# Tuning a minibinder against a pyridoxamine 5'-phosphate oxidase family protein

The target was a bacterial protein of the pyridoxamine 5'-phosphate oxidase family. Its binding site combined strands bearing largely nonpolar side chains with helices and loops that supplied charged, polar and aromatic groups.

Target sequence: MNEENDLRKQLHELLEDQRLAVISTRTGDQPYSNLICFAPSNDLRHILFATTRATRKYANLMKESQIALLVDNRSHGPADPFRALALTALGKAVELKGTEAEQARGIYIARHPHLQEFVSSPSTALFRMNVEKYILVRRFQDVIELQVTP

Starting minibinder, 93 residues: GASPEAKREFREKLLERLEEQVKATKGAPPKEIRYKAMEVILKLVYRAKMAGFTAEQVYEIVREVLNELVKKGDITKEQAKVYLGFAEIAYNF

Computed backbone of the complex, before any changes:
Amino acid sequence: MNEENDLRKQLHELLEDQRLAVISTRTGDQPYSNLICFAPSNDLRHILFATTRATRKYANLMKESQIALLVDNRSHGPADPFRALALTALGKAVELKGTEAEQARGIYIARHPHLQEFVSSPSTALFRMNVEKYILVRRFQDVIELQVTP
Amino acid sequence: GASPEAKREFREKLLERLEEQVKATKGAPPKEIRYKAMEVILKLVYRAKMAGFTAEQVYEIVREVLNELVKKGDITKEQAKVYLGFAEIAYNF
Repeated sequence: MNEENDLRKQLHELLEDQRLAVISTRTGDQPYSNLICFAPSNDLRHILFATTRATRKYANLMKESQIALLVDNRSHGPADPFRALALTALGKAVELKGTEAEQARGIYIARHPHLQEFVSSPSTALFRMNVEKYILVRRFQDVIELQVTP
Repeated sequence: GASPEAKREFREKLLERLEEQVKATKGAPPKEIRYKAMEVILKLVYRAKMAGFTAEQVYEIVREVLNELVKKGDITKEQAKVYLGFAEIAYNF
């Protein structure tokens, strides 16, 4: 219980502190990776992201909802391996529509106001990842998993 | 492809906004400086893409502006490498 609460705090801090994630999508057995801006939910259950519809990641997401997101903190400052964190979120993404998309767009813009034009464009799809598991990798290959339950 | 006038306008705006950001974040922690620069670049590169700029046009103009800022001493060569990466990311959103 106390260890899970400490883990959740660490995950929350990393996700709140970072702006970019590597998204991994696939077509059939072929993985494809690229970068996106993300907005996490406070309860760690959801991660919002957006992409234009004319991208390979959008085409992949229309066929296969399972994704991974990778977030790390090594690009921010001194190369201290004891403070390096890498976080993988595993789950499924759904494209948001209607009222749900309007609400999520507001949340996304609050985090990324500089992307308001991008995320508001009709050519841009907004997705919610429903996170099923987090995998945190810390110094010395310390691997910690958190299952996300309702 | 973007017209010569559109390219000049993008170059001038990018230079102006990055110079403003450098002044506004003088003395700030390195992470804050980097994120503020990222915000400028992501916004303007998206606008350039929507205005019909090719990836090559965006890359060359952003590189030119960043090199000018390095020569002026406004940013380091290492910062310029990172900022050029933000432009690539934004173009591929």

The binder initially met the target through helix 2, helix 4 and its C-terminal residue. A script chose the replacements, and each mutant was built on and compared with the best design so far, called the current lead. All structures and binding effects described here were computed estimates, and confirming them would take experiments.

## 1. F86P/F93Y

Binder Phe86, in helix 4, grazed target Leu20. The terminal Phe93 rested against target Ile36, Cys37, Leu115 and Phe118, while its backbone hydrogen-bonded to Thr51 and Thr52.

The double mutant came out far behind the starting design in the prediction and could not be placed reliably on the target. Proline may have disrupted the helix, or the tyrosine hydroxyl may have suited its nonpolar surroundings poorly. The two effects could not be separated.

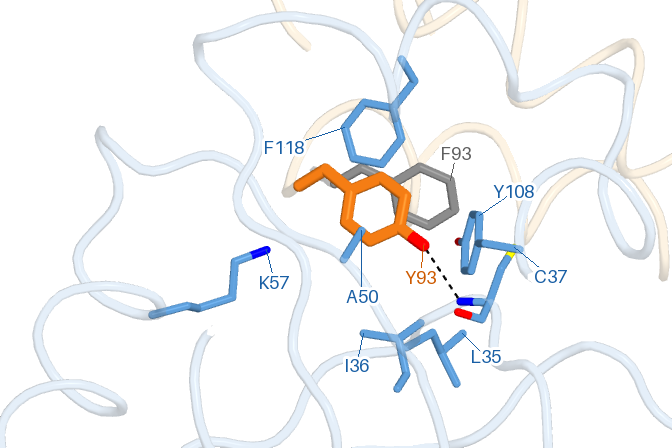
F93Y is shown with the old side chain gray, the new one orange and target residues blue, including Ile36, Cys37 and Phe118. Here and below, any dashes link polar atoms that lie close in one sampled model; the description keeps to bonds found in a majority of the models.

## 2. E39T

Threonine replaced binder Glu39, a helix 2 residue that lay against target His114. In the prediction this mutant came out behind, with no dependable binding geometry. A shorter, beta-branched side chain may have fitted this version of the interface less well, though no contacts were available to check that.

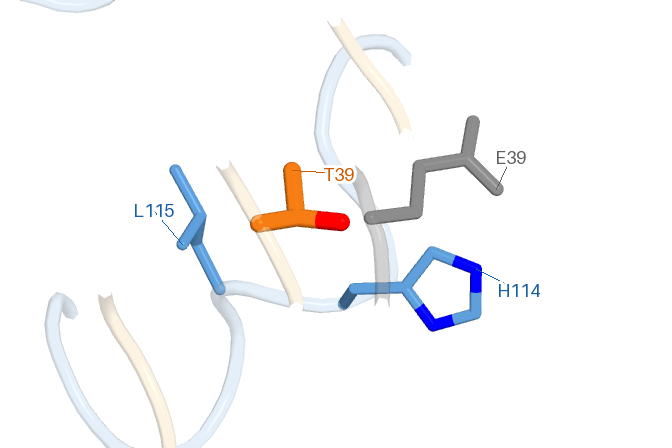
E39T is shown beside target His114 and Leu115.

## 3. E39L/F93D

Binder Glu39, the neighbor of target His114, became leucine. Phe93, which sat among target Ile36, Cys37, Leu115 and Phe118, became aspartate.

The prediction put this pair far behind the current lead and left its placement uncertain. Burying a carboxylate among nonpolar groups is costly, which made F93D a plausible cause, but E39L could also have contributed.

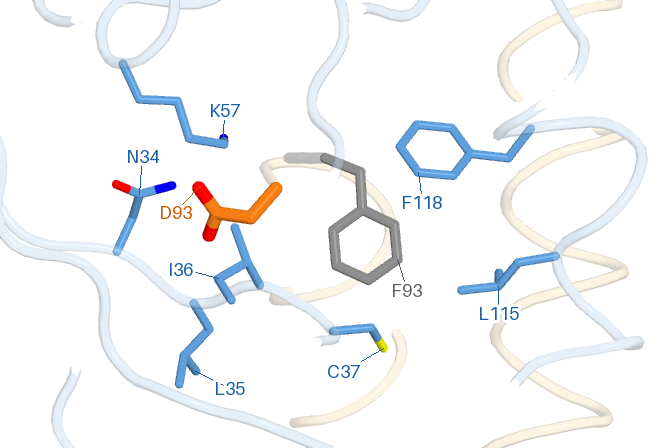
F93D is laid onto the earlier design's pose, near target Ile36, Cys37, Leu115 and Phe118.

## 4. E39D

This replacement kept the charge of binder Glu39, next to target His114, while shortening it by one methylene. The mutant came out behind in the prediction. Asp39 still touched His114, but binder Leu42 no longer did. Negative charge alone was apparently insufficient, and aspartate's shorter reach or weaker helix preference may have disturbed the local fit.

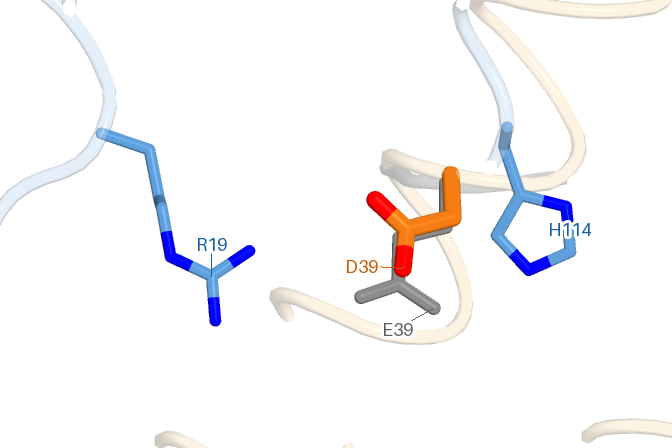
E39D appears with target Arg19 and His114.

## 5. Y46A

Binder Tyr46, in helix 2, leaned on target Glu117 and Phe118. Cutting it back to alanine left the mutant behind in the prediction, without a trustworthy docked arrangement. A lone methyl group probably offered too little surface to cover this part of the target.

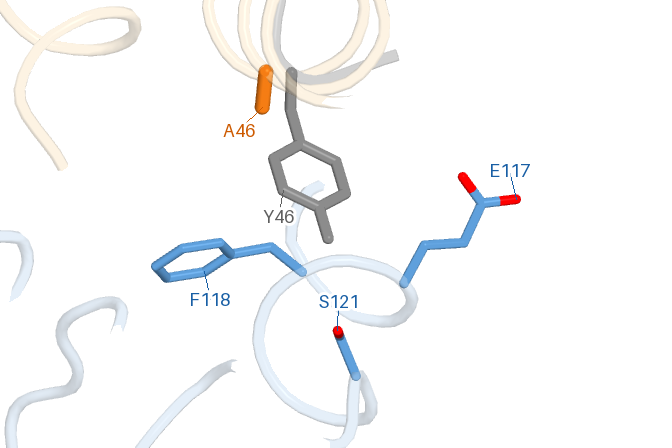
Y46A is drawn with target Glu117, Phe118 and Ser121.

## 6. L42I

Binder Leu42, in helix 2, contacted target His114 and Leu115 and was exchanged for its isomer isoleucine. The result came out behind in the prediction. Ile42 kept the same partners, so the contacts did not explain the loss. Branching closer to the backbone may have been less comfortable here.

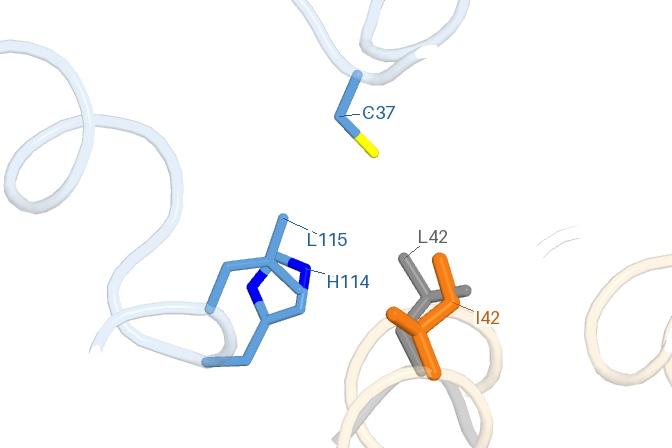
L42I is shown near target Cys37, His114 and Leu115.

## 7. F93L

Leucine replaced the binder's terminal Phe93, whose ring touched target Ile36, Cys37, Leu115 and Phe118. This mutant came out ahead in the prediction and became the current lead.

Leu93 retained contact with target Leu115 and Phe118, plus a backbone hydrogen bond to Thr52, while giving up Ile36, Cys37 and Thr51. A smaller nonpolar side chain may have settled into the site more easily, despite reaching less of it.

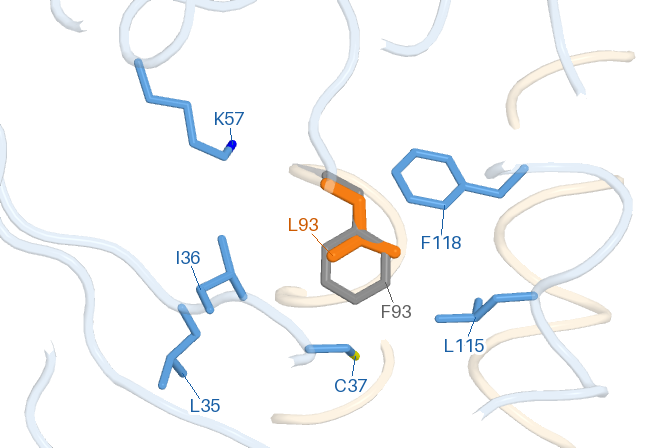
F93L is shown among target Ile36, Cys37, Leu115 and Phe118.

## 8. F86I

With F93L carried forward, isoleucine replaced binder Phe86, which only brushed target Leu20. The mutant finished far behind the current lead in the prediction. Ile86 made no persistent target contact, but losing so marginal an interaction hardly explained the size of the drop. Phenylalanine may have supported the binder's own fold or the position of helix 4.

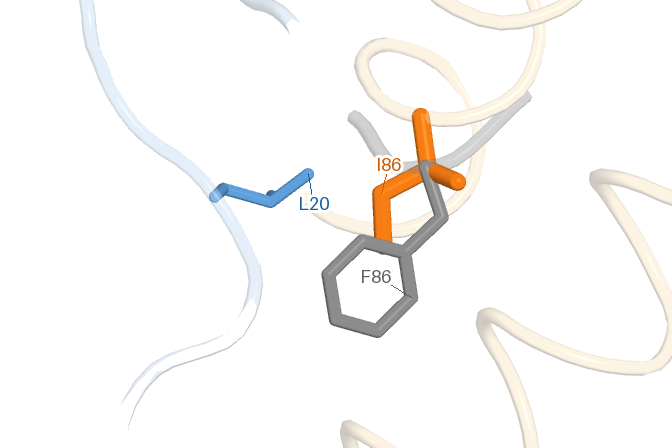
F86I appears beside target Leu20.

## 9. N92Y

Binder Asn92, in helix 4, hydrogen-bonded through its backbone to target Lys57. With tyrosine there, the design came out far behind in the prediction and had no well-defined bound position. Tyrosine has the same backbone groups, so the likely trouble was indirect: its bulk or conformational preferences may have shifted the binder's C terminus.

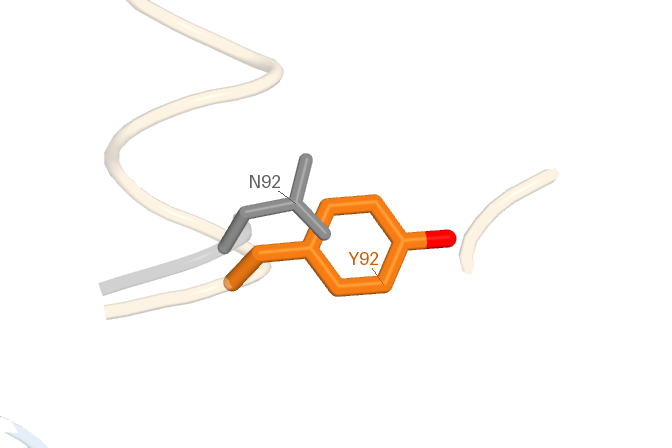
N92Y is shown with no target residue close enough to be drawn.

## 10. K43T

Threonine replaced binder Lys43, a helix 2 residue in glancing contact with target His114. The prediction placed the mutant behind the current lead. Thr43 formed a hydrogen bond to the His114 backbone, but binder Leu93 lost contact with target Leu115. The new bond apparently did not make up for poorer packing elsewhere.

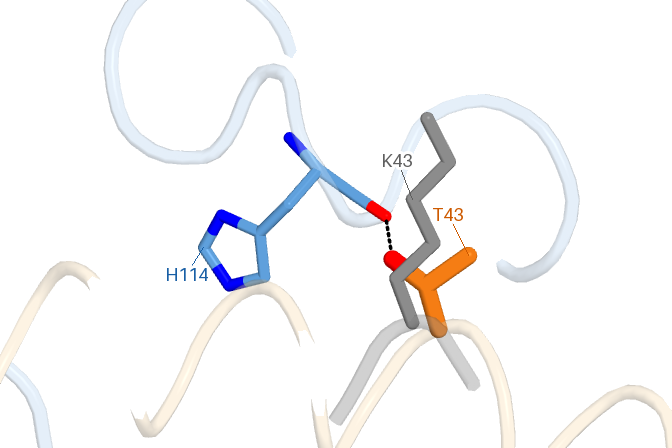
K43T is drawn next to target His114.

## 11. I89K

In the current lead, binder Ile89 of helix 4 nestled against target Leu20 and Leu35. Its lysine replacement came out far behind in the prediction, and no reliable complex emerged. The likely reason was that these leucines offered a charged amine nothing in exchange for the water it would have to shed.

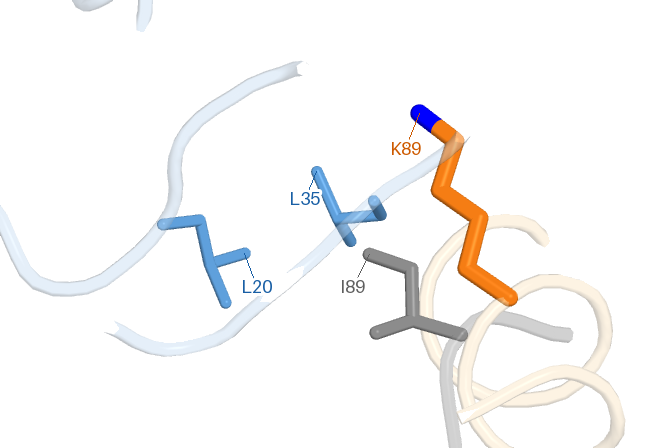
I89K is shown with target Leu20 and Leu35.

## 12. I89H

The same binder Ile89, against target Leu20 and Leu35, was next changed to histidine. This mutant fell behind the current lead in the prediction.

His89 kept only Leu35. Binder Tyr35 also lost its hydrogen bond to the target Asp17 backbone, and binder Leu93 lost target Leu115. A flat, polar ring probably matched the leucines less well than isoleucine did.

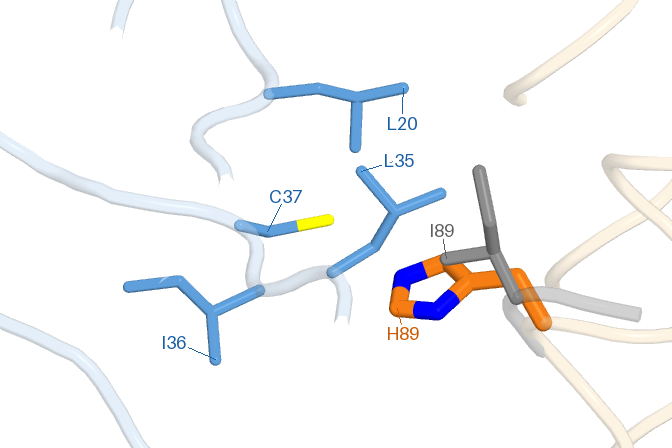
I89H appears near target Leu20, Leu35, Ile36 and Cys37.

## 13. Y46V

Valine replaced binder Tyr46, which lay across target Glu117 and Phe118. In the prediction the mutant came out ahead, so the current lead now carried Y46V/F93L.

Val46 kept the Phe118 contact and binder Met50 gained one with target Glu117, although binder Leu42 lost target Leu115. Taken with the earlier alanine result, this suggested that a medium-sized nonpolar group could cover Phe118 while letting neighboring residues approach.

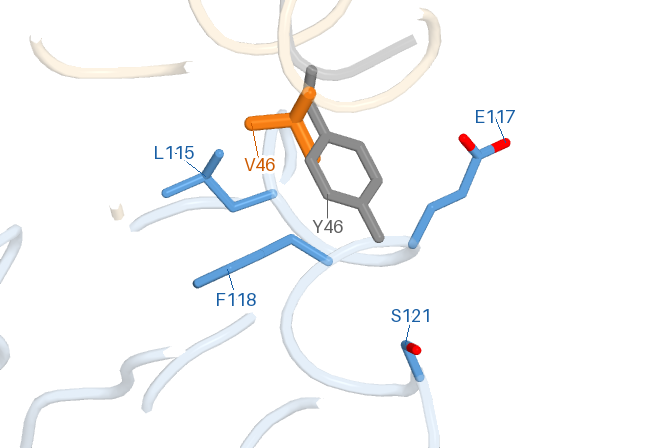
Y46V is shown with target Leu115, Glu117, Phe118 and Ser121.

## 14. R47I

Binder Arg47, in helix 2, formed a salt bridge with target Glu117 before being changed to isoleucine. The mutant came out about level in the prediction, and arginine was retained. Ile47 rested against Glu117 without any charge pairing. The salt bridge may have been worth little, as is common near solvent, or the new packing may have offset its loss.

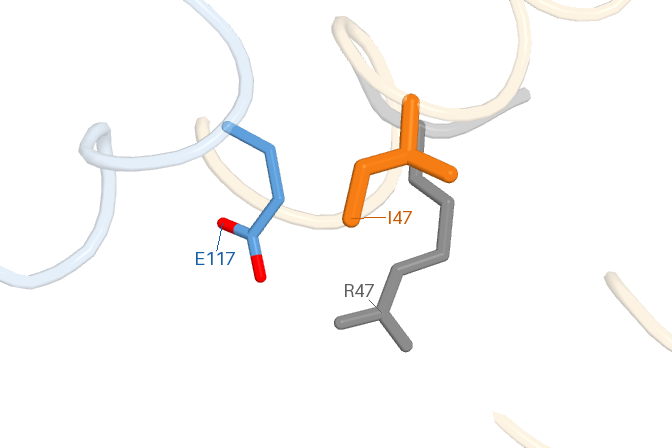
R47I is drawn beside target Glu117.

## 15. Y35Q

Binder Tyr35, in helix 2, lay against target Arg19 and hydrogen-bonded to Gln18 and the backbone of Asp17. Glutamine in its place left the prediction essentially unchanged and was not carried forward. Gln35 merely skimmed Arg19, suggesting that the tyrosine's interactions added little net benefit, perhaps because water could satisfy the same polar groups.

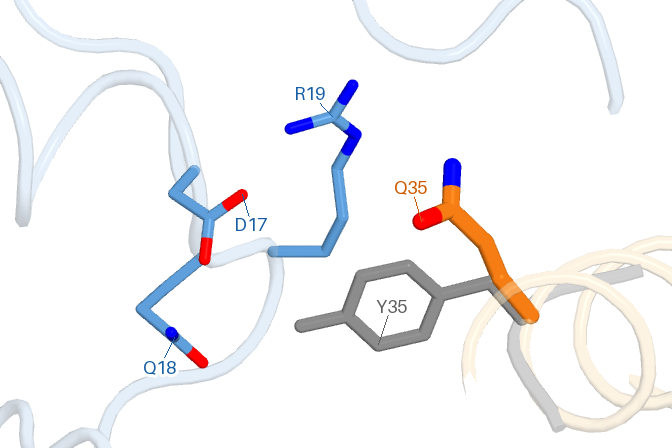
Y35Q appears with target Asp17, Gln18 and Arg19.

## 16. Y35R/M38E

Arginine replaced binder Tyr35, the partner of target Asp17, Gln18 and Arg19. One helical turn away, glutamate replaced Met38, which touched target Arg19 and Leu20. Together they came out far behind in the prediction.

Glu38 formed a salt bridge with Arg19 but left Leu20, while Arg35 brought a like charge near Arg19. Binder Leu93 lost target Thr52 and Leu115, although binder Leu42 gained Leu115 and binder Phe86 gained Leu20. Repulsion, lost nonpolar cover or both may have shifted the binder.

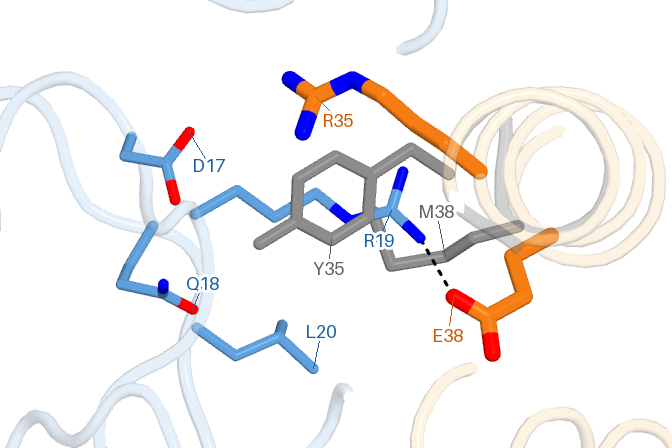
Y35R/M38E is shown facing target Asp17, Gln18, Arg19 and Leu20.

## 17. E39T/L42M

Binder Glu39 and Leu42, both in contact with target His114, became threonine and methionine. The pair came out ahead in the prediction and joined Y46V/F93L in the current lead.

Both new residues touched His114, Met42 also reached target Cys37, and binder Leu93 gained a backbone-to-backbone hydrogen bond with target Thr52. Methionine's flexible reach may have improved the seating. However, L42M was never tested alone, and E39T had lost on an earlier background, so neither could take sole credit.

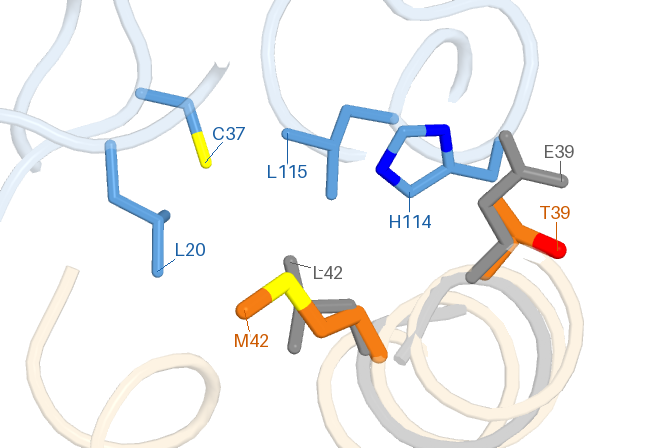
E39T/L42M is drawn with target Leu20, Cys37, His114 and Leu115.

## 18. L93H

Histidine replaced binder Leu93, which now touched target Leu115 and Phe118 and hydrogen-bonded through its backbone to Thr51 and Thr52. The prediction left this mutant far behind.

His93 contacted target Cys37 and hydrogen-bonded to its backbone, keeping Phe118 and Thr51 but losing Leu115 and Thr52. Binder Met42 and Lys43 also parted from target His114. Accommodating a polar ring may have pulled the interface out of register.

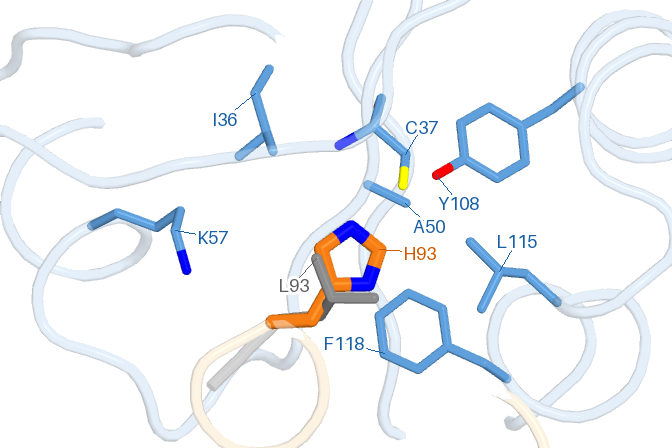
L93H is shown among target Ile36, Cys37, Leu115 and Phe118.

## The final design and what the target favored

The best design overall was E39T/L42M/Y46V/F93L, from mutant 17. It came out far ahead of the start in the prediction, with a confidently modelled interface.

Final sequence: GASPEAKREFREKLLERLEEQVKATKGAPPKEIRYKAMTVIMKLVVRAKMAGFTAEQVYEIVREVLNELVKKGDITKEQAKVYLGFAEIAYNL

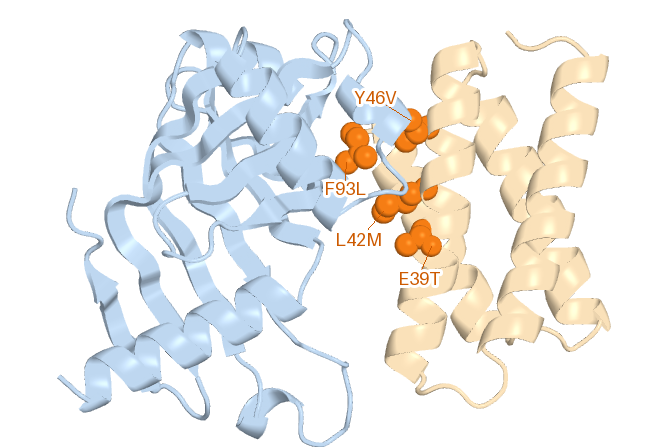
The final complex is shown with the target pale blue, the binder pale orange and side chains that differ from the start as orange spheres.

The predictions favored well-fitted nonpolar side chains at the center of the site. Binder position 93 did best with leucine against target Leu115 and Phe118, its backbone bonded to Thr51 and Thr52. Position 89 preferred isoleucine against target Leu20 and Leu35, and position 46 preferred valine against Phe118. Binder Thr39 and Met42 were favored as a pair around target His114 and Cys37.

The predictions also supported keeping binder Lys43, Phe86 and Asn92, even though their side chains showed modest or no target contact. Binder Met38 covered target Arg19 and Leu20, but was only changed in a double mutant. Positions 35 and 47 each tolerated a replacement, while the salt bridge from binder Lys31 to target Asp17 went untested.

The choices to avoid, by these predictions, were polar or charged side chains at binder positions 89 and 93, alanine at 46, aspartate at 39, isoleucine at 42 or 86, tyrosine at 92, and the Y35R/M38E pair. New hydrogen bonds or salt bridges did not improve predicted binding when they came with looser nonpolar packing at the binder's C terminus.